A nanobody against a SocA-like Panacea domain protein

The target is an antitoxin SocA-like Panacea domain-containing protein from Hymenobacteraceae.

Target sequence: MNTAFFDYEKAMQALLYVVSELKAPTLHQAFKALYFAEQDYLGNYGNTMLGDTFIKMEAGPVPSRIYHLVQMADGRYNGNWLGTLGIQYAKQNIEVIQGKRLSALVAPDLDYLAGTEKDCLDKAIAFCRNRSFADLKSLSHDAAWDAADMNREMDRLKIAEAGGADESALSYLGESLANNDYCSL

Starting nanobody: QVQLQESGGGLVQAGDSLRLSCTTSGSTFRIYDMGWFRQAPGEEREFGASISSLGSTNYADSVKGRFTISRDNAKNTVYLQMNSLKAEDTAVYYCAAILTFRGVSRRAPYYWGQGTQVTVSS

Folding the sequences together gives this model.
């Protein structure tokens, strides 16, 4: 008995926070900020912050379900994950400008984010704010990206390790992720 | 980006204490690793002490046991308490800030303050 739960409302608030702070960033810049924040959180706090999976893509890691939310807002989502209400939700929260940039339509609700999660997001945002596409691509092509197959899921333990987590941090993270699967039934 | 301003330097006698402060202008002080470096005339800038965003401290051997670094995130301030000062501690002291991810490949540049002079007479 095992069900995965993805808190798409929390994930949207994290995305809105990044987009608001970076002031209409590109999708690439926003997604790299989310990757670096997740990587930092995995290593420092021993659990997933976003609950999303990151997919190996050519320009770097991409958060899978968060990208689906962006596609819903842009009218390009062709799956059935959240249905018509999910598309309406996405369009009420975020706008895709000319297929390239993200604009927050509502202020992020920081009650969805713990202080430690906001700290990781703030650090990643500051790190990404003045970096080029090429810099962010290169920095995100880390060992976890290298280890994955193109267009497939990246391993969370490898993401944390590539971000500098030591053996004890990785052991703790591994137990936390295993417990999440058990408890999320 | 972040701007740093040191204060608290001055002229003191060997054996005295001083407390340096460094305030930031910026909304996100708490995410930075902070440090104090010093530069004596004609020498290269050298590491003195650091405190991570999570509170871990590190000290150069020459100041260990005499200097204490601390931070107050509510006041956007990092402190250096310098005890048992020696003539060799005479230098310009610089506050520094950096975003350090755990991985080496993510190093960011240091941001530096203008410096504050500490002079220890014998």
């Amino acid at each position: 008995m095992n069900t995965a739960f993805f808190d798409y409302e929390k994930a949207m608030q994290a995305l809105l926070y990044v987009v608001s702070e970076l002031k209409a960033p590109t999708l690439h810049q926003a997604f790299k900020a989310l990757y670096f924040a997740e990587q930092d959180y995995l290593g420092n706090y021993g659990n997933t912050m976003l609950g999303d999976t990151f997919i190996k893509m050519e320009a770097g890691p991409v958060p899978s379900r968060i990208y689906h939310l962006v596609q819903m807002a842009d009218g390009r989502y062709n799956g059935n994950w959240l249905g018509t209400l999910g598309i309406q939700y996405a369009k009420q929260n975020i706008e895709v400008i000319q297929g390239k940039r993200l604009s927050a339509l509502v202020a992020p609700d920081l009650d969805y984010l713990a202080g430690t999660e906001k700290d990781c997001l703030d650090k990643a945002i500051a790190f990404c704010r003045n970096r080029s596409f090429a810099d962010l691509k290169s920095l995100s092509h880390d060992a976890a990206w290298d280890a994955a197959d193109m267009n497939r899921e990246m391993d969370r333990l490898k993401i944390a390790e590539a971000g500098g987590a030591d053996e004890s941090a990785l052991s703790y993270l591994g137990e936390s992720l295993a417990n999440n699967d058990y408890c999320s039934l | 980006q972040v701007q740093l301003q040191e204060s608290g330097g001055g002229l003191v006698q060997a054996g005295d204490s001083l407390r340096l402060s460094c305030t930031t202008s910026g909304s996100t002080f708490r995410i930075y690793d902070m440090g104090w470096f010093r530069q004596a005339p004609g020498e290269e800038r050298e590491f003195g002490a650091s405190i991570s965003s999570l509170g871990s401290t590190n000290y150069a051997d020459s100041v260990k046991g005499r200097f204490t670094i601390s931070r107050d995130n509510a006041k956007n301030t990092v402190y250096l308490q310098m005890n048992s000062l020696k003539a060799e501690d005479t230098a310009v002291y610089y506050c520094a800030a950096i975003l350090t991810f755990r991985g080496v490949s993510r190093r960011a540049p240091y941001y530096w303050g203008q410096g504050t002079q500490v002079t220890v007479s014998s």

The site is mostly helical. It combines the target's hydrophobic Phe36, Ala126, Phe127 and Leu139 with charged Asp40, Asp119, Asp122 and Lys123, alongside Asn44 and loops carrying Arg131 and Gly164. The nanobody, numbered sequentially, starts with CDR1 against Asp119, Asp122 and Lys123, and CDR3 supplying the other contacts. All structures and binding effects here are computed, not measured, and may be mistaken. Mutations are always in the nanobody, and the parent is the best design so far.

The first variant is p.Ser53Arg/p.Phe101Leu/p.Arg107His. Ser53 in CDR2 has no steady contact. In CDR3, Phe101 packs against target Phe36, Asp40, Lys123, Ala124 and Phe127, and Arg107 grazes Arg131. The predicted effect on affinity is beneficial, and this becomes the parent. Arg53 forms a salt bridge with target Asp119, though close to positive Lys123. Leu101 keeps the old packing except for Phe36, while His107 rests on Leu139 and hydrogen-bonds to Arg131 through its backbone. Better charge matching may help, but the mutations cannot be credited separately.

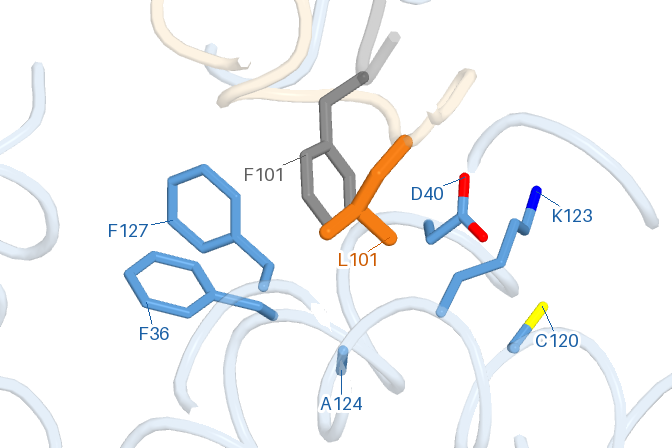
The p.Phe101Leu site with target Phe36, Asp40, Lys123 and Phe127, showing the old side chain in gray, the new in orange and target residues in blue. Throughout, dashed lines are the polar contacts of just the one model drawn; the text goes by what most predictions agree on, which may be fewer bonds.

Next, p.Thr100Gly trims a CDR3 residue whose backbone hydrogen-bonds to target Lys123. Predicted affinity drops sharply, and the parent stays. No reliable bound arrangement emerges. A backbone bond needs no side chain, so the contacts do not explain this; glycine may loosen the loop.

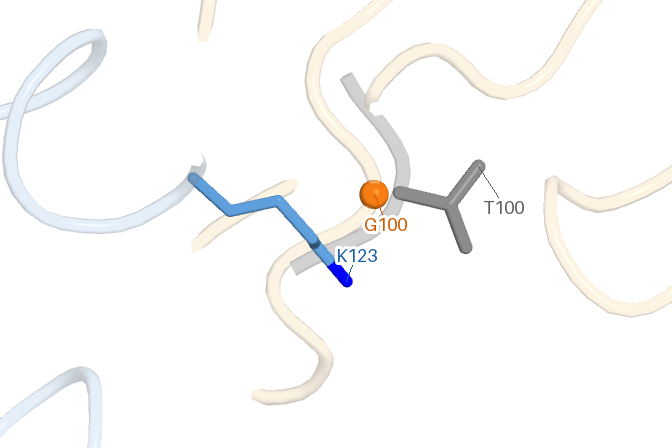
The p.Thr100Gly site beside target Lys123.

In p.Thr100Gly/p.Pro109Glu, the same mutation is joined by one at Pro109, which only brushes target Arg131. Relative to the parent, the pair strengthens the modelled association, and both are kept. Glu109 forms a salt bridge with Arg131, and Gly100 retains the backbone bond to Lys123. Nanobody Arg53 switches to target Asp40, Leu54 meets Asn44, and Leu101 reaches Phe36. Only Glu109 distinguishes this from the previous variant, so its charge pair plausibly anchors the loop. Glycine itself is not shown to help.

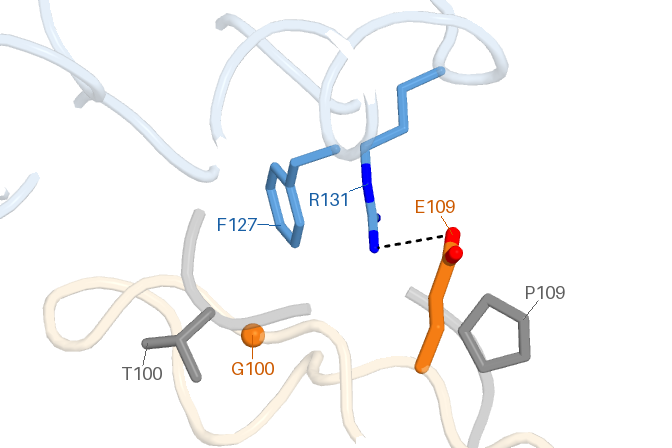
The p.Thr100Gly/p.Pro109Glu sites with target Phe127 and Arg131, the old binder superposed on the new pose.

The variant p.Ser56Arg/p.Ser105Pro changes serines in CDR2 and CDR3, neither in steady contact with the target. In this model it appears to bind better, and it becomes the parent. Arg56 merely skims target Asn44 and Pro105 has no lasting contact, so the interface explains little. Proline may stiffen CDR3.

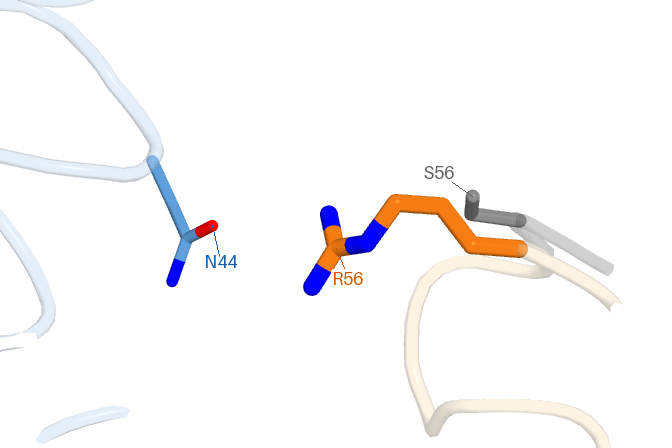
The p.Ser56Arg site near target Asn44.

With p.Leu99Phe/p.Arg102Gln, both changes fall in CDR3. Leu99 packs against target Ala126, while Arg102 lies against Gly164 and hydrogen-bonds to its backbone and to Asn44. Predicted engagement wanes markedly, and the variant is dropped. Phe99 spreads across Lys123, Ala126 and Phe127, and Gln102 keeps only Asn44. Nanobody Gly103 gains a backbone bond to target Gly163, but Arg30 loses its Asp122 salt bridge and His107 its Arg131 bond. The ring may displace the binder, or glutamine may be too short for the Gly164 loop.

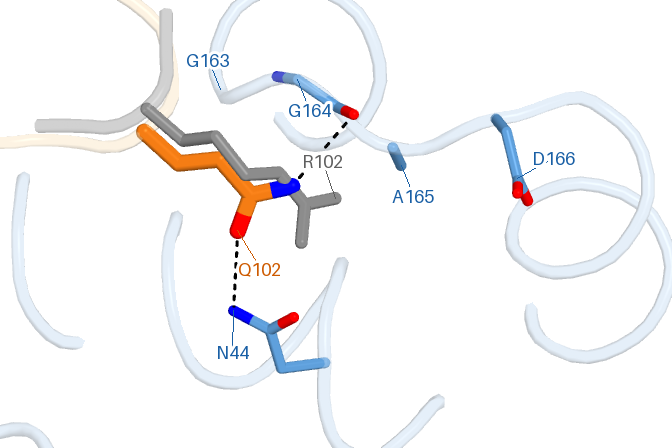
The p.Arg102Gln site with target Asn44 and the Gly163 to Asp166 stretch.

Then comes p.Arg30Ile/p.Arg56Leu/p.Leu99Phe. Arg30 in CDR1 pairs with target Asp119 and Asp122 near Lys118, Arg56 skims Asn44, and Leu99 sits on Ala126. The expected effect on affinity is strongly detrimental, so the parent stands. The complex cannot be placed with confidence. Isoleucine cannot pair with the aspartates, a plausible cost, though Phe99 is also common to this setback and the previous one.

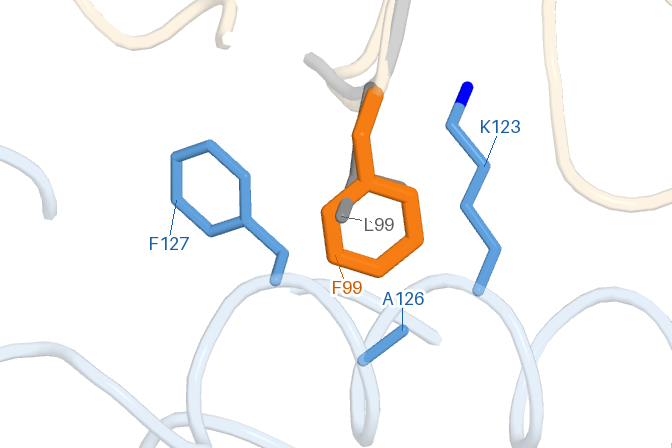
The p.Leu99Phe site with target Lys123, Ala126 and Phe127, the variant superposed on the parent's pose.

In p.Arg53Lys/p.Gly103Asp/p.Val104Pro, the outgoing Arg53 pairs with target Asp40, Gly103 lightly touches Ala162 through Gly164, and Val104 packs against Leu139. Computed affinity moves steeply downward, and none is kept. Lys53 preserves the salt bridge and Asp103 makes a backbone bond to target Gly163, but Pro104 leaves Leu139. Nanobody Arg102 trades Asn44 and Gly164 for the Ala162 backbone. A reshaped CDR3 tip seems likelier to be responsible than the conservative lysine.

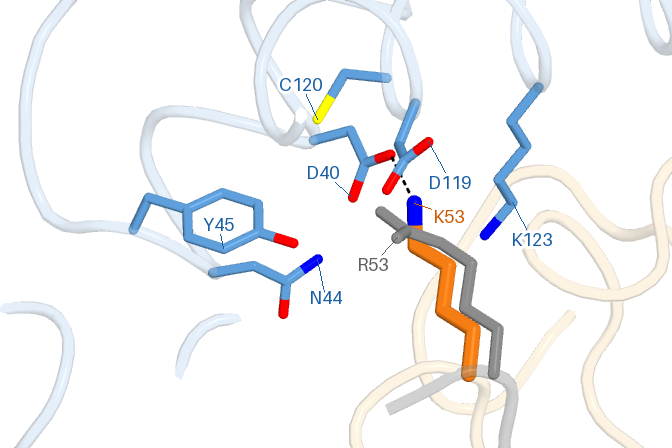
The p.Arg53Lys site with target Asp40, Asn44, Asp119 and Lys123.

The variant p.Gly100Asp/p.Gly103Arg replaces the glycine bonded to target Lys123 and the one beside Ala162 through Gly164. Against the parent, it greatly weakens the predicted association and is set aside. Asp100 hardly reaches Lys123 despite their opposite charges, and the backbone bond is gone. Arg103 takes over the Gly164 contacts, while nanobody Arg102 lets go of Gly164 and Asn44 and bonds to the Leu139 backbone. The added side chains probably rearrange the loop.

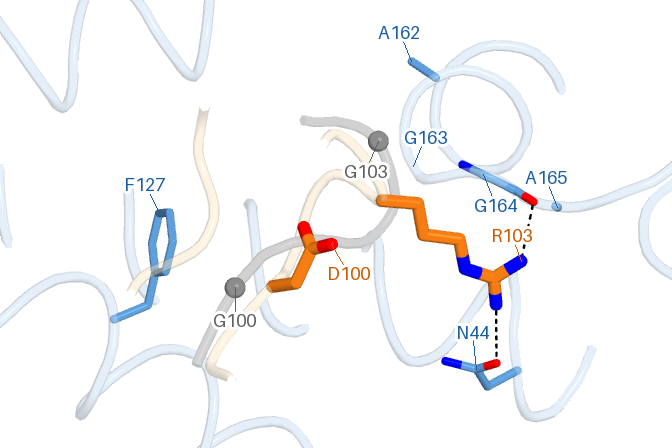
The p.Gly100Asp/p.Gly103Arg sites with target Asn44, Phe127 and Ala162 through Ala165.

Next is p.Leu54Tyr/p.Leu101Met, where Leu54 lies against target Asn44 and Leu101 against Phe36 and Phe127. The model suggests a much poorer binder, and both leucines stay. Tyr54 adds contact with target Tyr45, while Met101 touches Lys123, Ala124 and Phe127 but misses Phe36. Branched leucine may fit between the phenylalanines better than flexible methionine, though the tyrosine could equally be responsible.

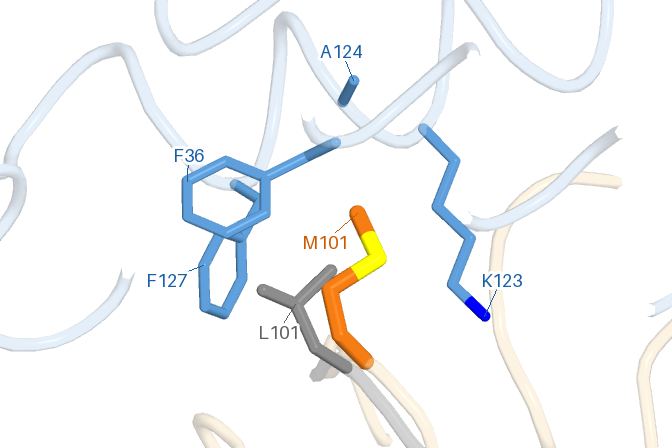
The p.Leu101Met site with target Phe36, Lys123, Ala124 and Phe127.

The pair p.Arg53Asn/p.His107Asp alters the partner of target Asp40 and the residue spanning Arg131 and Leu139. Modelled engagement fades substantially, leaving the parent in place. Asn53 loses the salt bridge and scarcely touches Lys123, whereas Asp107 keeps the histidine's contacts. The missing charge pair is the visible loss, although a carboxylate against hydrophobic Leu139 may also cost something.

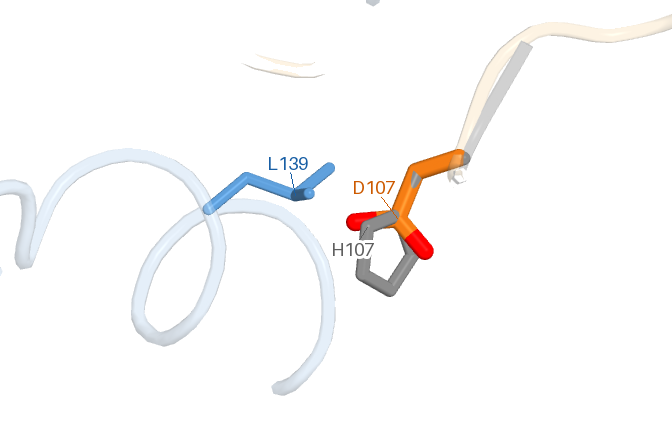
The p.His107Asp site beside target Leu139.

In p.Leu99Met/p.Leu101Val/p.Arg102Val, the original residues contact target Ala126, the Phe36 and Phe127 rings, and Asn44 and Gly164, respectively. The predicted effect on affinity is severely detrimental, and the variant is discarded. No dependable pose is found. The valines may be too short to reach their partners, and neither has a side chain that can hydrogen-bond.

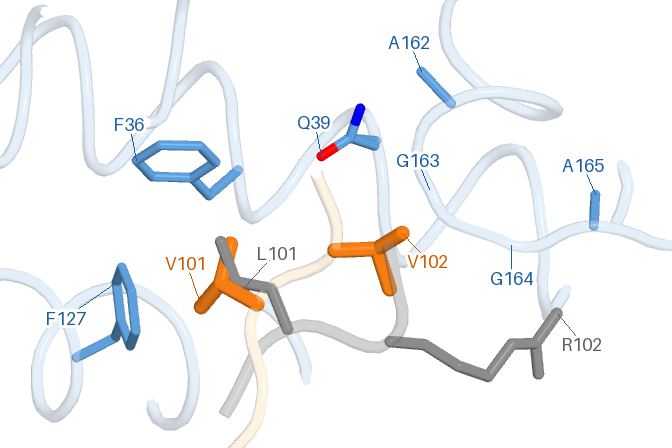
The p.Leu101Val/p.Arg102Val sites with target Phe36, Phe127 and Ala162 through Ala165.

The variant p.Arg56Ser/p.His107Arg/p.Glu109Pro restores starting residues. Arg56 skims target Asn44, His107 contacts Arg131 and Leu139, and Glu109 pairs with Arg131. Expected affinity falls a long way, and the parent is unchanged. The binding mode is uncertain, as it was when Gly100 and Pro109 were together before. Removing the acid while putting a positive charge back near target Arg131 is a likely cause.

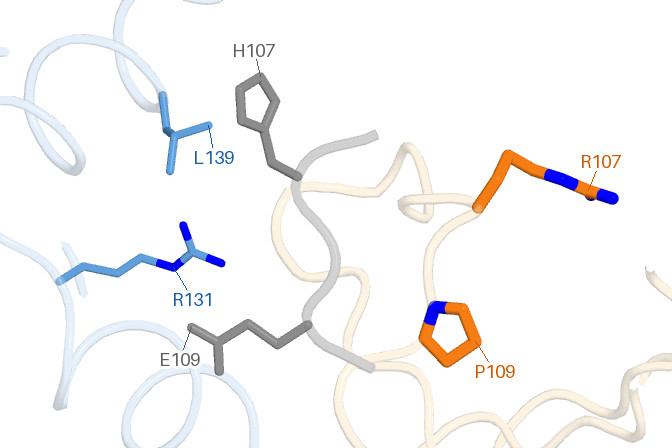
The p.His107Arg/p.Glu109Pro sites with target Arg131 and Leu139, the variant superposed on the parent's pose.

The single mutation p.Val104Leu lengthens a side chain resting on target Leu139. It strengthens the computed association and gives a new parent. Leu104 touches both Phe127 and Leu139, and nanobody Gly103 gains a backbone bond to target Gly163, although Arg30 gives up Asp122. The gain belongs to this mutation, probably because leucine covers the hydrophobic patch more fully.

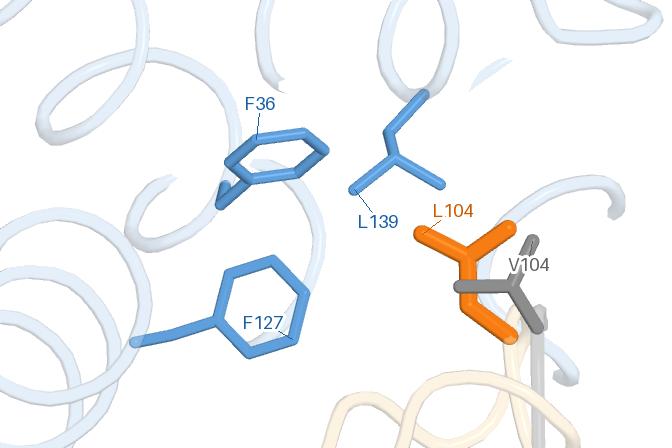
The p.Val104Leu site with target Phe36, Phe127 and Leu139.

With p.Arg30Tyr/p.Leu99Tyr/p.His107Phe, aromatic residues replace those contacting target Asp119, Ala126, and Arg131 and Leu139, respectively. This appears to leave the nanobody far worse at binding in the model, and it is not kept. No trustworthy pose results. Tyr30 cannot form the salt bridge and Tyr99 may crowd the helix, but the causes cannot be separated.

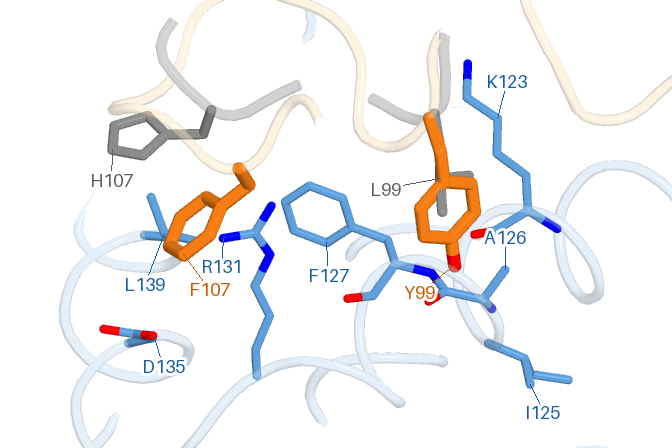
The p.Leu99Tyr/p.His107Phe sites with target Ala126, Phe127, Arg131 and Leu139, the variant superposed on the parent's pose.

In p.Arg56Asn/p.Arg102Leu, the first arginine skims target Asn44, and the second packs against Gly164 and bonds to its backbone. Predicted engagement declines, and the parent remains. Asn56 has no steady contact, while Leu102 keeps the packing without the hydrogen bond. That lost bond is a plausible reason, though each change also removes positive charge near a largely acidic surface.

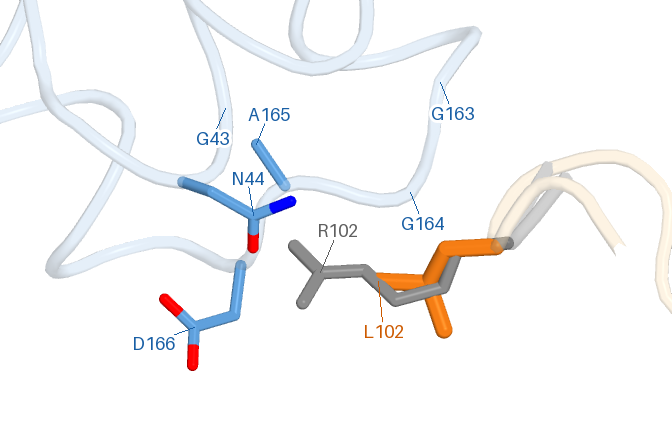
The p.Arg102Leu site with target Asn44 and the Gly163 to Asp166 stretch.

The best design overall is therefore the p.Val104Leu variant, which carries p.Ser53Arg/p.Ser56Arg/p.Thr100Gly/p.Phe101Leu/p.Val104Leu/p.Ser105Pro/p.Arg107His/p.Pro109Glu. Its interface is modelled with confidence, and it is predicted to bind far better than the starting nanobody.

Final sequence: QVQLQESGGGLVQAGDSLRLSCTTSGSTFRIYDMGWFRQAPGEEREFGASISRLGRTNYADSVKGRFTISRDNAKNTVYLQMNSLKAEDTAVYYCAAILGLRGLPRHAEYYWGQGTQVTVSS

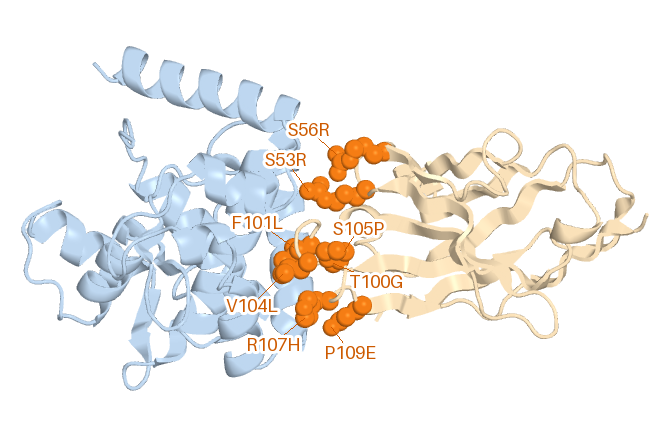
The final complex, with the target pale blue, the nanobody pale orange and side chains that differ from the start as orange spheres.

For this target, the predictions favor a core of aliphatic CDR3 side chains: Leu99 on target Ala126, Leu101 on Phe36 and Phe127, and Leu104 on Phe127 and Leu139, with His107 also covering Leu139. Around it they favor complementary charges, with nanobody Arg30 facing target Asp119, Arg53 facing Asp40 and Glu109 facing Arg131. A long hydrogen-bond donor such as Arg102 suits the target's Gly164 backbone, while Gly100 and Gly103 let the main chain bond to Lys123 and Gly163. The evidence is clearest for Leu104 and Glu109; the rest comes largely from combined mutations.

With that caution, the predictions argue against aromatics at nanobody position 99, proline at 104, bulky charged replacements for the glycines, Gly100 without Glu109, and removing the charges at 30, 53 or 102. Extra contacts are no sure guide, since several variants gain some while losing others and are predicted to bind much more weakly.